# Editing an antibody Fv against a Phyllobacterium DUF6894 protein

The starting design is a 222-residue antibody Fv that sits across the strands and a neighbouring helix of a DUF6894 domain-containing protein from Phyllobacterium. All structures and binding outcomes here are computational estimates, and none has been measured.

Target sequence: MPTYRFEFHEALRTCAVRGIKLDDDETATAEAVQTAEEMLLDGVVDDFDRFDWAIKIFNQSDEAHAVAVIRFSDIAVSKHRS

Starting design: VH: EVQLVQSGPELKKPGASVKVSCKASGYNFTYSLINWVRQAPGQGLEWMGWIFPKFGFTTYADDFKGRFVFSLDTSVSTAYLQISSLKAEDTAVYYCERWSSRSNWGQGTLVTVSS VL: DIQVTQSPSSLSASVGDRVTITCITSTDIGTKLNWYQQKPGKVPKLLISGASTLLPGVPSRFSGSGSGTDFTLTISSLQPEDVATYYCLQEYDETWTFGQGTKVEIK

Modelled complex:
């Protein structure tokens, strides 16, 4: 089972969680999208802060390139509530 | 409004254990990491580590690996710091901080360890 | 762990003086450095993130600069309400480090 690193970018502050075991890159991307959607639903983010927020996902077997970059600005307000 | 409310002051003897709580409200507890920060009397801030509730993952600064354990209860949106085998040098204020672009701090919990 | 050396450990200055506080890191951290203010008896407050970006509500007399290993917090005209201890925090990797702090007092 591959391991993933999730980088949380909350404006100019970042942290990373390593060693997350998920089935594949598609599953890791879906997990990151769900995480971003849940963070938006509960009002964790100011409107301005949310445009700078992102989750980047790396497969730890190939960390040169992100598997996905989930930008909070790309999650449509009406769509993330469905 | 984001709030972090910590448990009250503790007076302990060396060798005992203590568990400090940090109850969060006003945001989704599961998706924001919580830092723990120590400040001994008259001293500077020391980063102890963090816990990320979504995955239950923890990171500890080197000086805090061992007797210091972070945990959480997501059903009550609460993070915990447990310190075992208390020593006099553990006397300090312990803060929880929600890591975010705005940074939110608990009020601090004074733990006093005296013989 | 990345070492952070903050200087000076304390300073005393007059109202209106320019105050400069520095943090030097043991490795290149890009701009992953924050500045905090802790007034006597209060909890810490984030002033600056990303080395140079002021948080909302922070007076414009505060500024931050630097990248790599050398970082500076400047108070352009010290005011009585700026009496506090100031800390930098590096957030570059999985483990983070506060500077030792700089206590700022009025002469």
């Amino acid at each position: 089972m591959p391991t993933y690193r999730f980088e949380f970018h909350e404006a100019l502050r970042t942290c990373a969680v390593r060693g997350i075991k998920l089935d594949d890159d598609e599953t890791a991307t879906a997990e990151a999208v769900q995480t971003a959607e849940e963070m938006l639903l509960d009002g964790v983010v100011d409107d301005f802060d949310r445009f700078d927020w992102a989750i980047k996902i790396f497969n730890q077997s190939d960390e040169a390139h992100a598997v996905a970059v989930i930008r909070f600005s790309d999650i449509a307000v009406s769509k993330h509530r469905s | 409004e984001v709030q972090l409310v910590q448990s009250g002051p503790e007076l302990k003897k060396p060798g005992a254990s203590v568990k400090v709580s940090c109850k969060a409200s006003g945001y989704n507890f599961t998706y924001s990491l919580i830092n723990w920060v120590r400040q001994a009397p008259g001293q500077g801030l020391e980063w102890m580590g963090w816990i990320f509730p979504k995955f239950g993952f923890t990171t500890y600064a080197d000086d805090f690996k061992g007797r210091f354990v972070f945990s959480l209860d997501t059903s009550v949106s609460t993070a915990y710091l447990q310190i075992s085998s208390l020593k006099a040098e553990d006397t300090a204020v312990y803060y929880c901080e929600r890591w975010s672009s705005r940074s939110n701090w608990g009020q601090g919990t004074l733990v006093t360890v005296s013989s | 762990d990345i070492q952070v050396t903050q200087s000076p450990s304390s300073l005393s200055a007059s109202v209106g003086d320019r105050v400069t506080i520095t943090c030097i890191t043991s490795t290149d951290i890009g701009t992953k450095l924050n500045w905090y203010q802790q007034k006597p008896g209060k909890v810490p407050k984030l002033l600056i993130s990303g080395a140079s970006t002021l948080l909302p509500g922070v007076p414009s007399r505060f500024s931050g600069s630097g990248s790599g290993t050398d970082f500076t917090l400047t108070i352009s005209s010290l005011q009585p309400e700026d009496v506090a201890t100031y800390y930098c925090l590096q957030e570059y990797d999985e483990t983070w480090t506060f500077g030792q702090g700089t206590k700022v007092e009025i002469k």

Antibody residues are marked VH or VL and numbered sequentially along each chain. Unmarked residues belong to the target.

In CDR-H2, VH Trp50, Phe52, Phe55 and Phe57 cover a largely hydrophobic patch that includes the target's Phe6, Phe8, Val17 and Ile20. CDR-H1 meets the helix. In CDR-H3, VH Trp99 lies along the strand from Arg13 to Cys15. VH Glu97 and VL Glu91 form salt bridges with Arg13, while VL Glu94 pairs with Arg18.

Each variant is built on, and compared with, the best design so far, called the template.

1. What is the expected outcome of VH R98W with VH S103Y? Binding is probably unchanged. VH Ser103 only grazes Arg13, whereas the tyrosine hydrogen-bonds to Glu10 and rests against Leu12 and Arg13. VH Arg98 brushes Val44, and its replacement finds no lasting contact. The pose shifts, and VH Ser100 meets Trp53 but loses its backbone hydrogen bond to Arg13. Gains and losses may cancel, and the template stays.

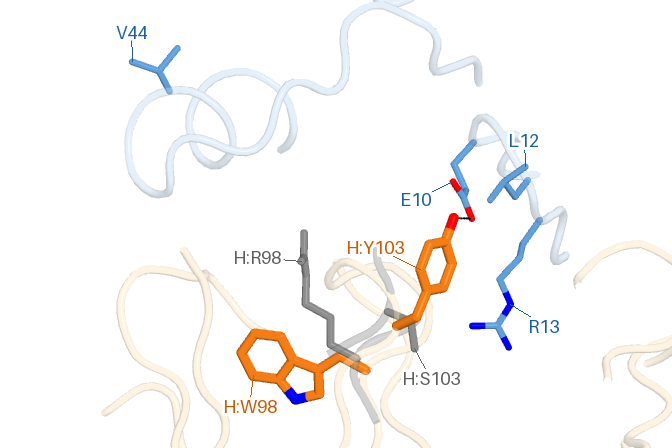
VH S103Y and R98W, with old side chains in gray, new ones in orange, and the target's Glu10, Leu12, Arg13 and Val44 in blue. These views use one predicted model apiece and draw its polar contacts as dashes; the text follows the consensus of the predictions, so the two can differ.

2. Is VH Y31F with VL S49I affinity-enhancing, affinity-reducing or affinity-neutral? The prediction is neutral. Without its hydroxyl, the ring at VH 31 keeps Glu38 and Met39 and trades Thr35 for Asp42. VL Ile49 settles against Leu12 and Arg13, which the serine hardly reaches. Elsewhere, VH Lys54 gains a salt bridge to Glu38 and VH Phe57 loses touch with Arg18. The rearrangement brings no clear advantage, and neither edit is kept.

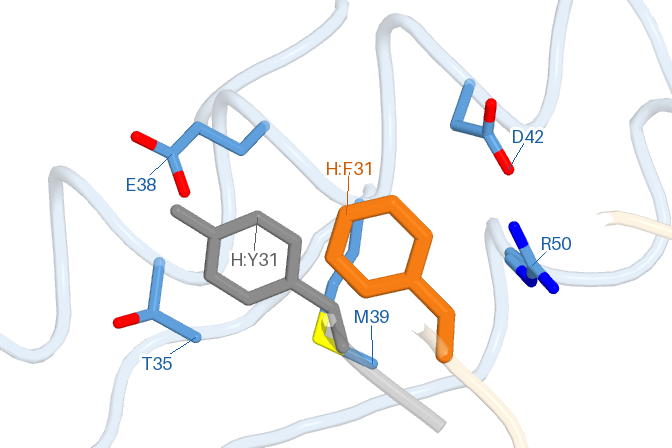
VH Y31F beside the target's Thr35, Glu38, Met39 and Asp42.

3. If the template acquires VH F55L, which way does binding move? Downward, the prediction says. VH Phe55 sits against Phe6, Ile20 and Glu31, spanning strands and helix. Leucine is still hydrophobic, but may be too small to fill the space of the broad ring. The variant cannot be placed reliably on the target, so its contacts are unknown. The phenylalanine stays.

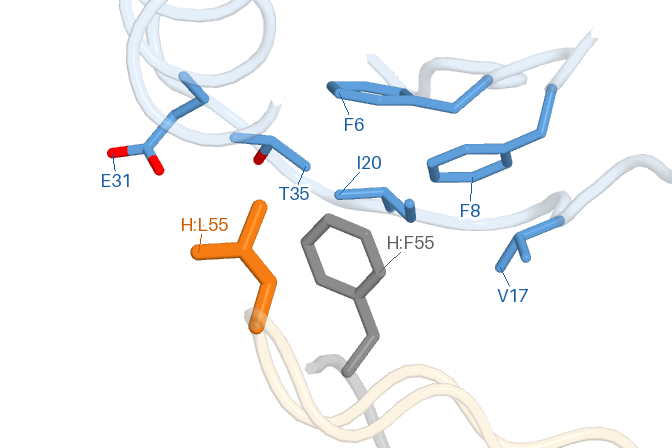
VH F55L among the target's Phe6, Phe8, Val17, Ile20 and Glu31.

4. Would swapping the template for the VH N28G variant improve our hit? No, it is predicted to be a lateral change. VH Asn28 leans on Asp42, and glycine reaches the same residue through a backbone hydrogen bond. VH Lys54 also picks up a salt bridge to Glu38. The asparagine side chain appears dispensable, but the edit is not carried forward.

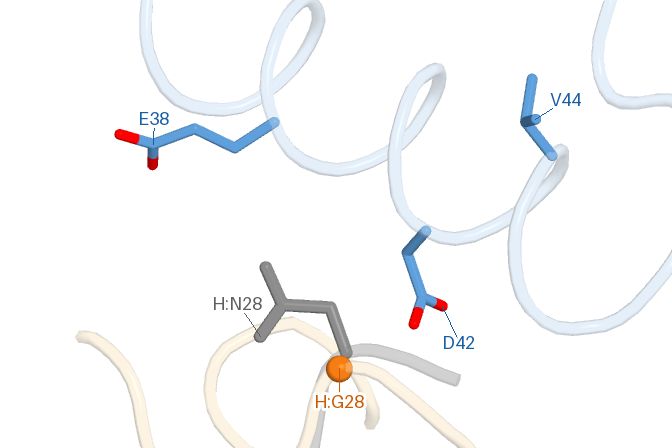
VH N28G near the target's Glu38, Asp42 and Val44.

5. What should we expect from VH F52L? Probably diminished binding. VH Phe52 presses against Phe8 and Val17 in the hydrophobic patch, and the leucine variant yields no dependable pose. A flat aromatic face plausibly suits these neighbours better than a smaller, branched side chain. The template is unchanged.

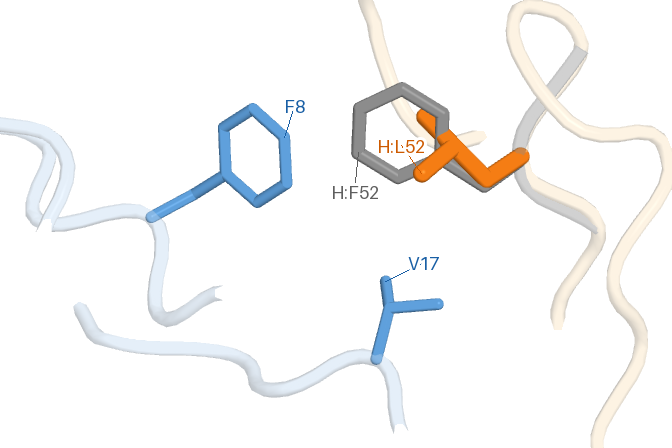
VH F52L with the target's Phe8 and Val17.

6. How should VH F55D with VH R102Q be categorised? As strongly affinity-reducing in the prediction. Aspartate puts a negative charge where the ring meets hydrophobic Phe6 and Ile20 and acidic Glu31. Glutamine removes the charge that VH Arg102 uses to pair with Asp46. Either could hurt, and with no trustworthy structure the blame cannot be divided. Both edits are dropped.

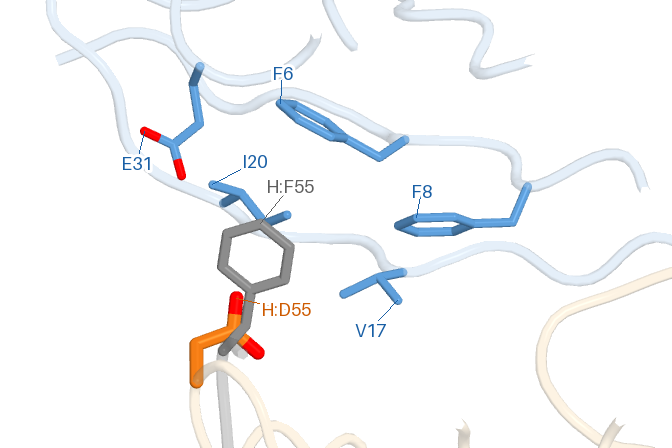
VH F55D among the target's Phe6, Phe8, Val17, Ile20 and Glu31.

7. Suppose the template takes VH S32A and VH S101Y: where does binding go? Probably nowhere, as the prediction stays flat. VH 32 makes no persistent target contact with either side chain. VH Ser101 skims Glu10, Ala11, Arg13 and Trp53, while the tyrosine lies against Phe48 and Trp53. That aromatic packing looks attractive, and the contacts do not explain why it earns nothing. The template stands.

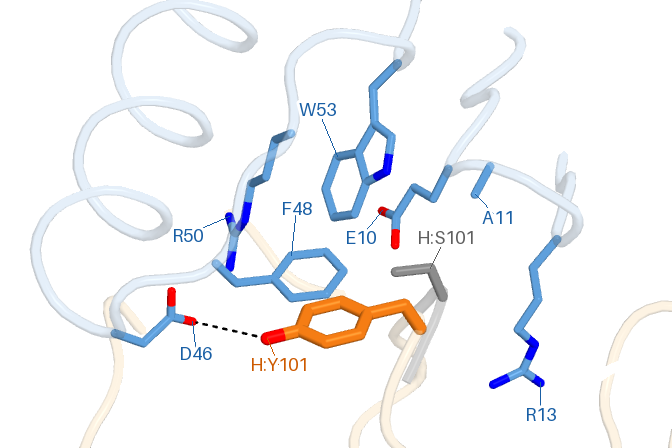
VH S101Y near the target's Glu10, Arg13, Phe48 and Trp53.

8. Would the variant with VH S101V and VH S103T be a better hit? No, the computed result is a sideways step. Valine turns the serine's glancing contacts into packing with Glu10, Phe48 and Trp53, while VH Thr103 stays as marginal to Arg13 as its predecessor. The salt bridge from VH Glu97 to Arg13 disappears, which may offset the new packing. Neither edit is retained.

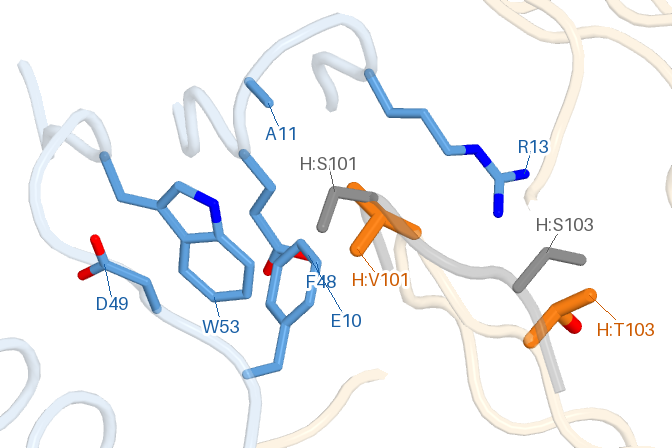
VH S101V and S103T with the target's Glu10, Arg13, Phe48 and Trp53.

9. What is the likely binding outcome of VH W99S? A large predicted loss. VH Trp99 spreads across Glu10, Arg13, Thr14 and Cys15, and serine can cover little of that surface. No convincing pose emerges for the variant, which suggests that the tryptophan anchors CDR-H3 on the strand. It remains in the template.

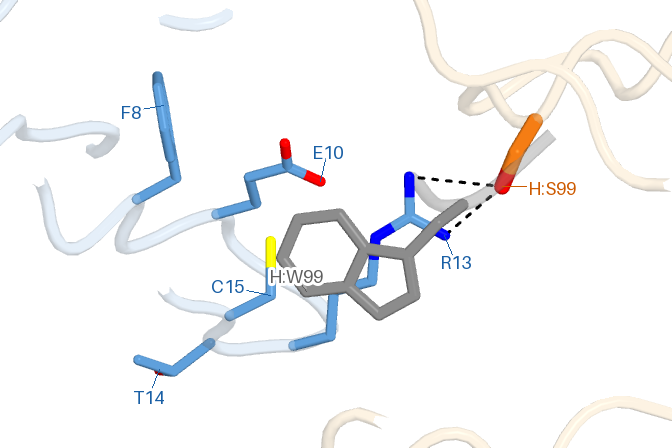
VH W99S beside the target's Glu10, Arg13, Thr14 and Cys15.

10. Does VH N28S count as enhancing, reducing or neutral for affinity? It is computed to be neutral. Like glycine, serine replaces the asparagine's packing against Asp42 with a backbone hydrogen bond. VH Tyr31 slips off Met39 and VL Thr53 off Leu12, at no evident net cost. VH 28 seems to tolerate small residues, and the template keeps its asparagine.

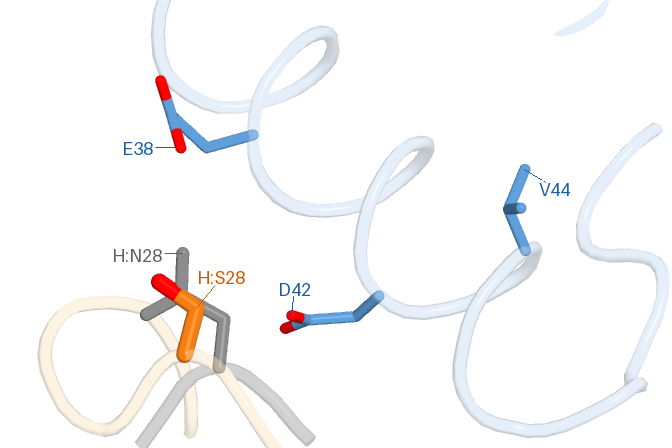
VH N28S near the target's Glu38, Asp42 and Val44.

11. Which direction would binding take with VH K54T? Most likely downward, by the prediction. VH Lys54 forms a salt bridge with Glu31 on the helix, which short, uncharged threonine cannot reproduce. Losing that pairing is a reasonable explanation, though the variant's placement is too uncertain to confirm it. The edit is discarded.

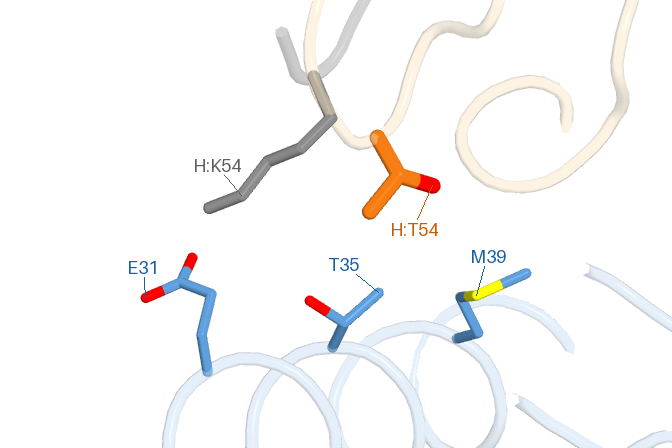
VH K54T with the target's Glu31, Thr35 and Met39.

12. Would trading the template for VH F57L with VH R102K improve our hit? Yes, it is a predicted improvement. VH Phe57 runs along Val17, Arg18, Gly19 and Ile20, and leucine keeps just the hydrophobic Val17 and Ile20. At VH 102, the salt bridge to Asp46 gives way to a hydrogen bond with that residue's backbone and packing against Phe48. Meanwhile, VH Asn28 loses its packing with Asp42, as does VH Tyr31 with Met39. The contacts offer no clear reason for the gain, and neither edit can be credited alone. Both enter the template.

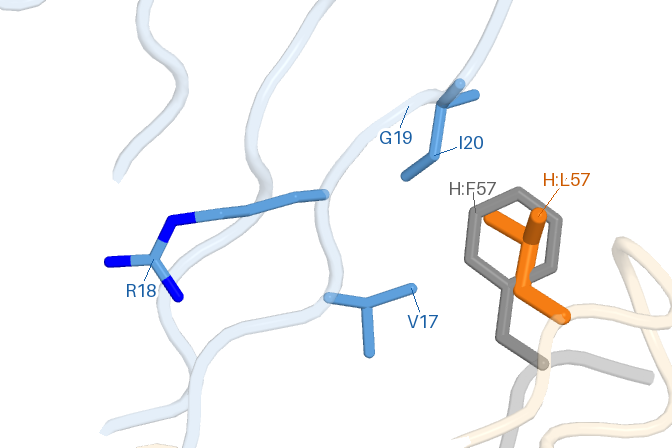
VH F57L along the target's Val17, Arg18, Gly19 and Ile20.

13. What outcome is expected from VL T53G? Probably improved binding. VL Thr53 rests on Leu12 in a target loop, whereas glycine scarcely reaches it. Across the interface, VH Asn28 regains its packing with Asp42. Removing a side chain may give the target's loop room or let CDR-L2 relax, although the contacts do not establish either. This variant becomes the template.

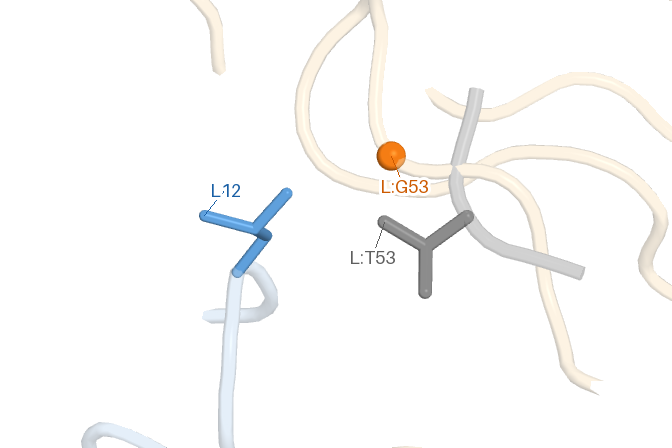
VL T53G next to the target's Leu12.

14. Where does VL G53R fall: enhancing, reducing or neutral? It is modelled as affinity-reducing. Arginine restores the packing with Leu12 that glycine all but gives up. Threonine and arginine both make this contact and both trail glycine, so the position may favour minimal bulk or a flexible backbone. The glycine stays.

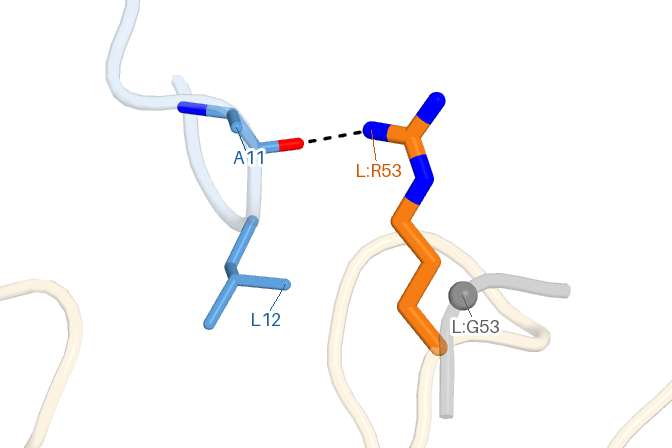
VL G53R beside the target's Ala11 and Leu12.

15. If the template picks up VH K54Y, how does binding respond? It is expected to fall. Tyrosine still reaches Glu31, but with a hydrogen bond in place of lysine's salt bridge. VH Lys102 packs against Phe48 again in this model, without making up the difference. Since both threonine and tyrosine fare worse, the positive charge is probably what matters at VH 54. The lysine is kept.

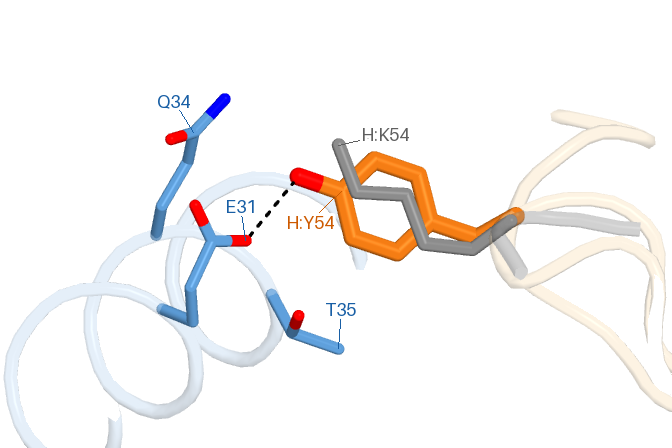
VH K54Y with the target's Glu31, Gln34 and Thr35.

16. Would the variant with VH S100W and VH K102R improve on the template? Yes, the prediction is an improvement. Tryptophan preserves the serine's backbone hydrogen bond to Arg13 and adds a large ring against Phe48 and Trp53. VH Lys102, which pairs with Asp49 in the current template, reverts to an arginine that makes a backbone hydrogen bond to Arg13 and lies against Phe48. VH Trp50 gains contact with Cys15, while VH Glu97 loses its salt bridge to Arg13. Covering the aromatic patch while holding the strand plausibly helps, but the edits are not tested separately. Both are carried forward.

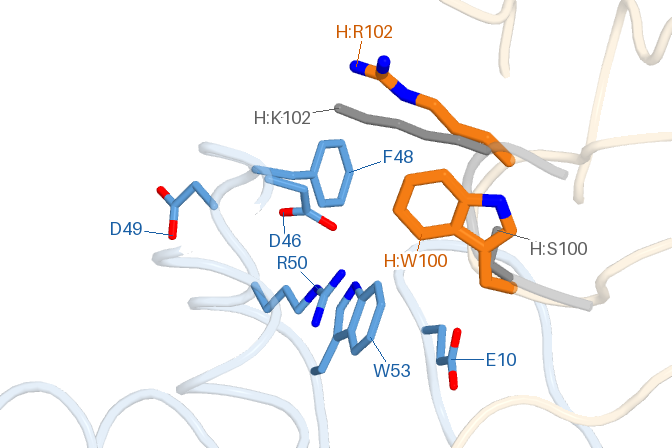
VH S100W and K102R near the target's Asp46, Phe48, Asp49 and Trp53.

That variant is the best design overall, and it is predicted to bind far better than the start. With VH 102 back to arginine, its net edits are VH F57L, VH S100W and VL T53G.

Final design: VH: EVQLVQSGPELKKPGASVKVSCKASGYNFTYSLINWVRQAPGQGLEWMGWIFPKFGLTTYADDFKGRFVFSLDTSVSTAYLQISSLKAEDTAVYYCERWWSRSNWGQGTLVTVSS VL: DIQVTQSPSSLSASVGDRVTITCITSTDIGTKLNWYQQKPGKVPKLLISGASGLLPGVPSRFSGSGSGTDFTLTISSLQPEDVATYYCLQEYDETWTFGQGTKVEIK

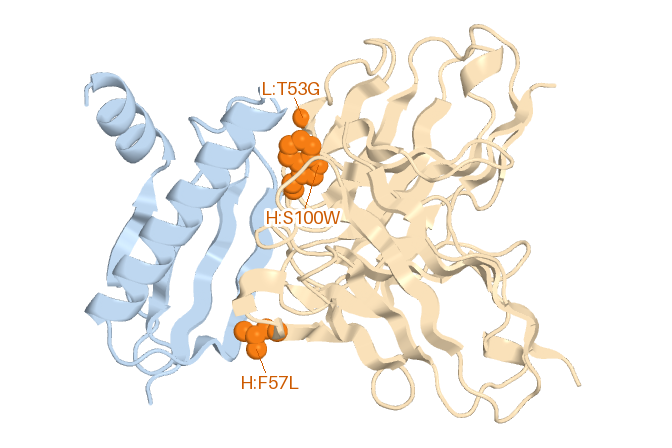
The whole final complex, with the target in pale blue, the binder in pale orange and the side chains that differ from the start as orange spheres.

So what does this target want from a binder? The predictions favour large aromatic side chains on its strands: VH Phe52 against Phe8 and Val17, VH Phe55 against Phe6 and Ile20, and VH Trp99 along Arg13 to Cys15. Leucine can serve at VH 57. The best design also covers Phe48 and Trp53 with VH Trp100, whereas variants that reach the same patch from VH 101 show no predicted gain.

Around this packing, the predictions favour complementary charge, most clearly VH Lys54 opposite Glu31. The final model also retains VL Glu91 with Arg13 and VL Glu94 with Arg18, though no variant tests them. Beside Leu12, glycine is the preferred residue of those tried at VL 53, while VH 28 and VH 31 appear to tolerate modest changes.

The predictions argue against shrinking the aromatic anchors at VH 52, 55 and 99, removing the charge at VH 54, or adding bulk at VL 53. They also caution against judging an edit by added contact alone, since several variants make new contacts with this target and fare no better.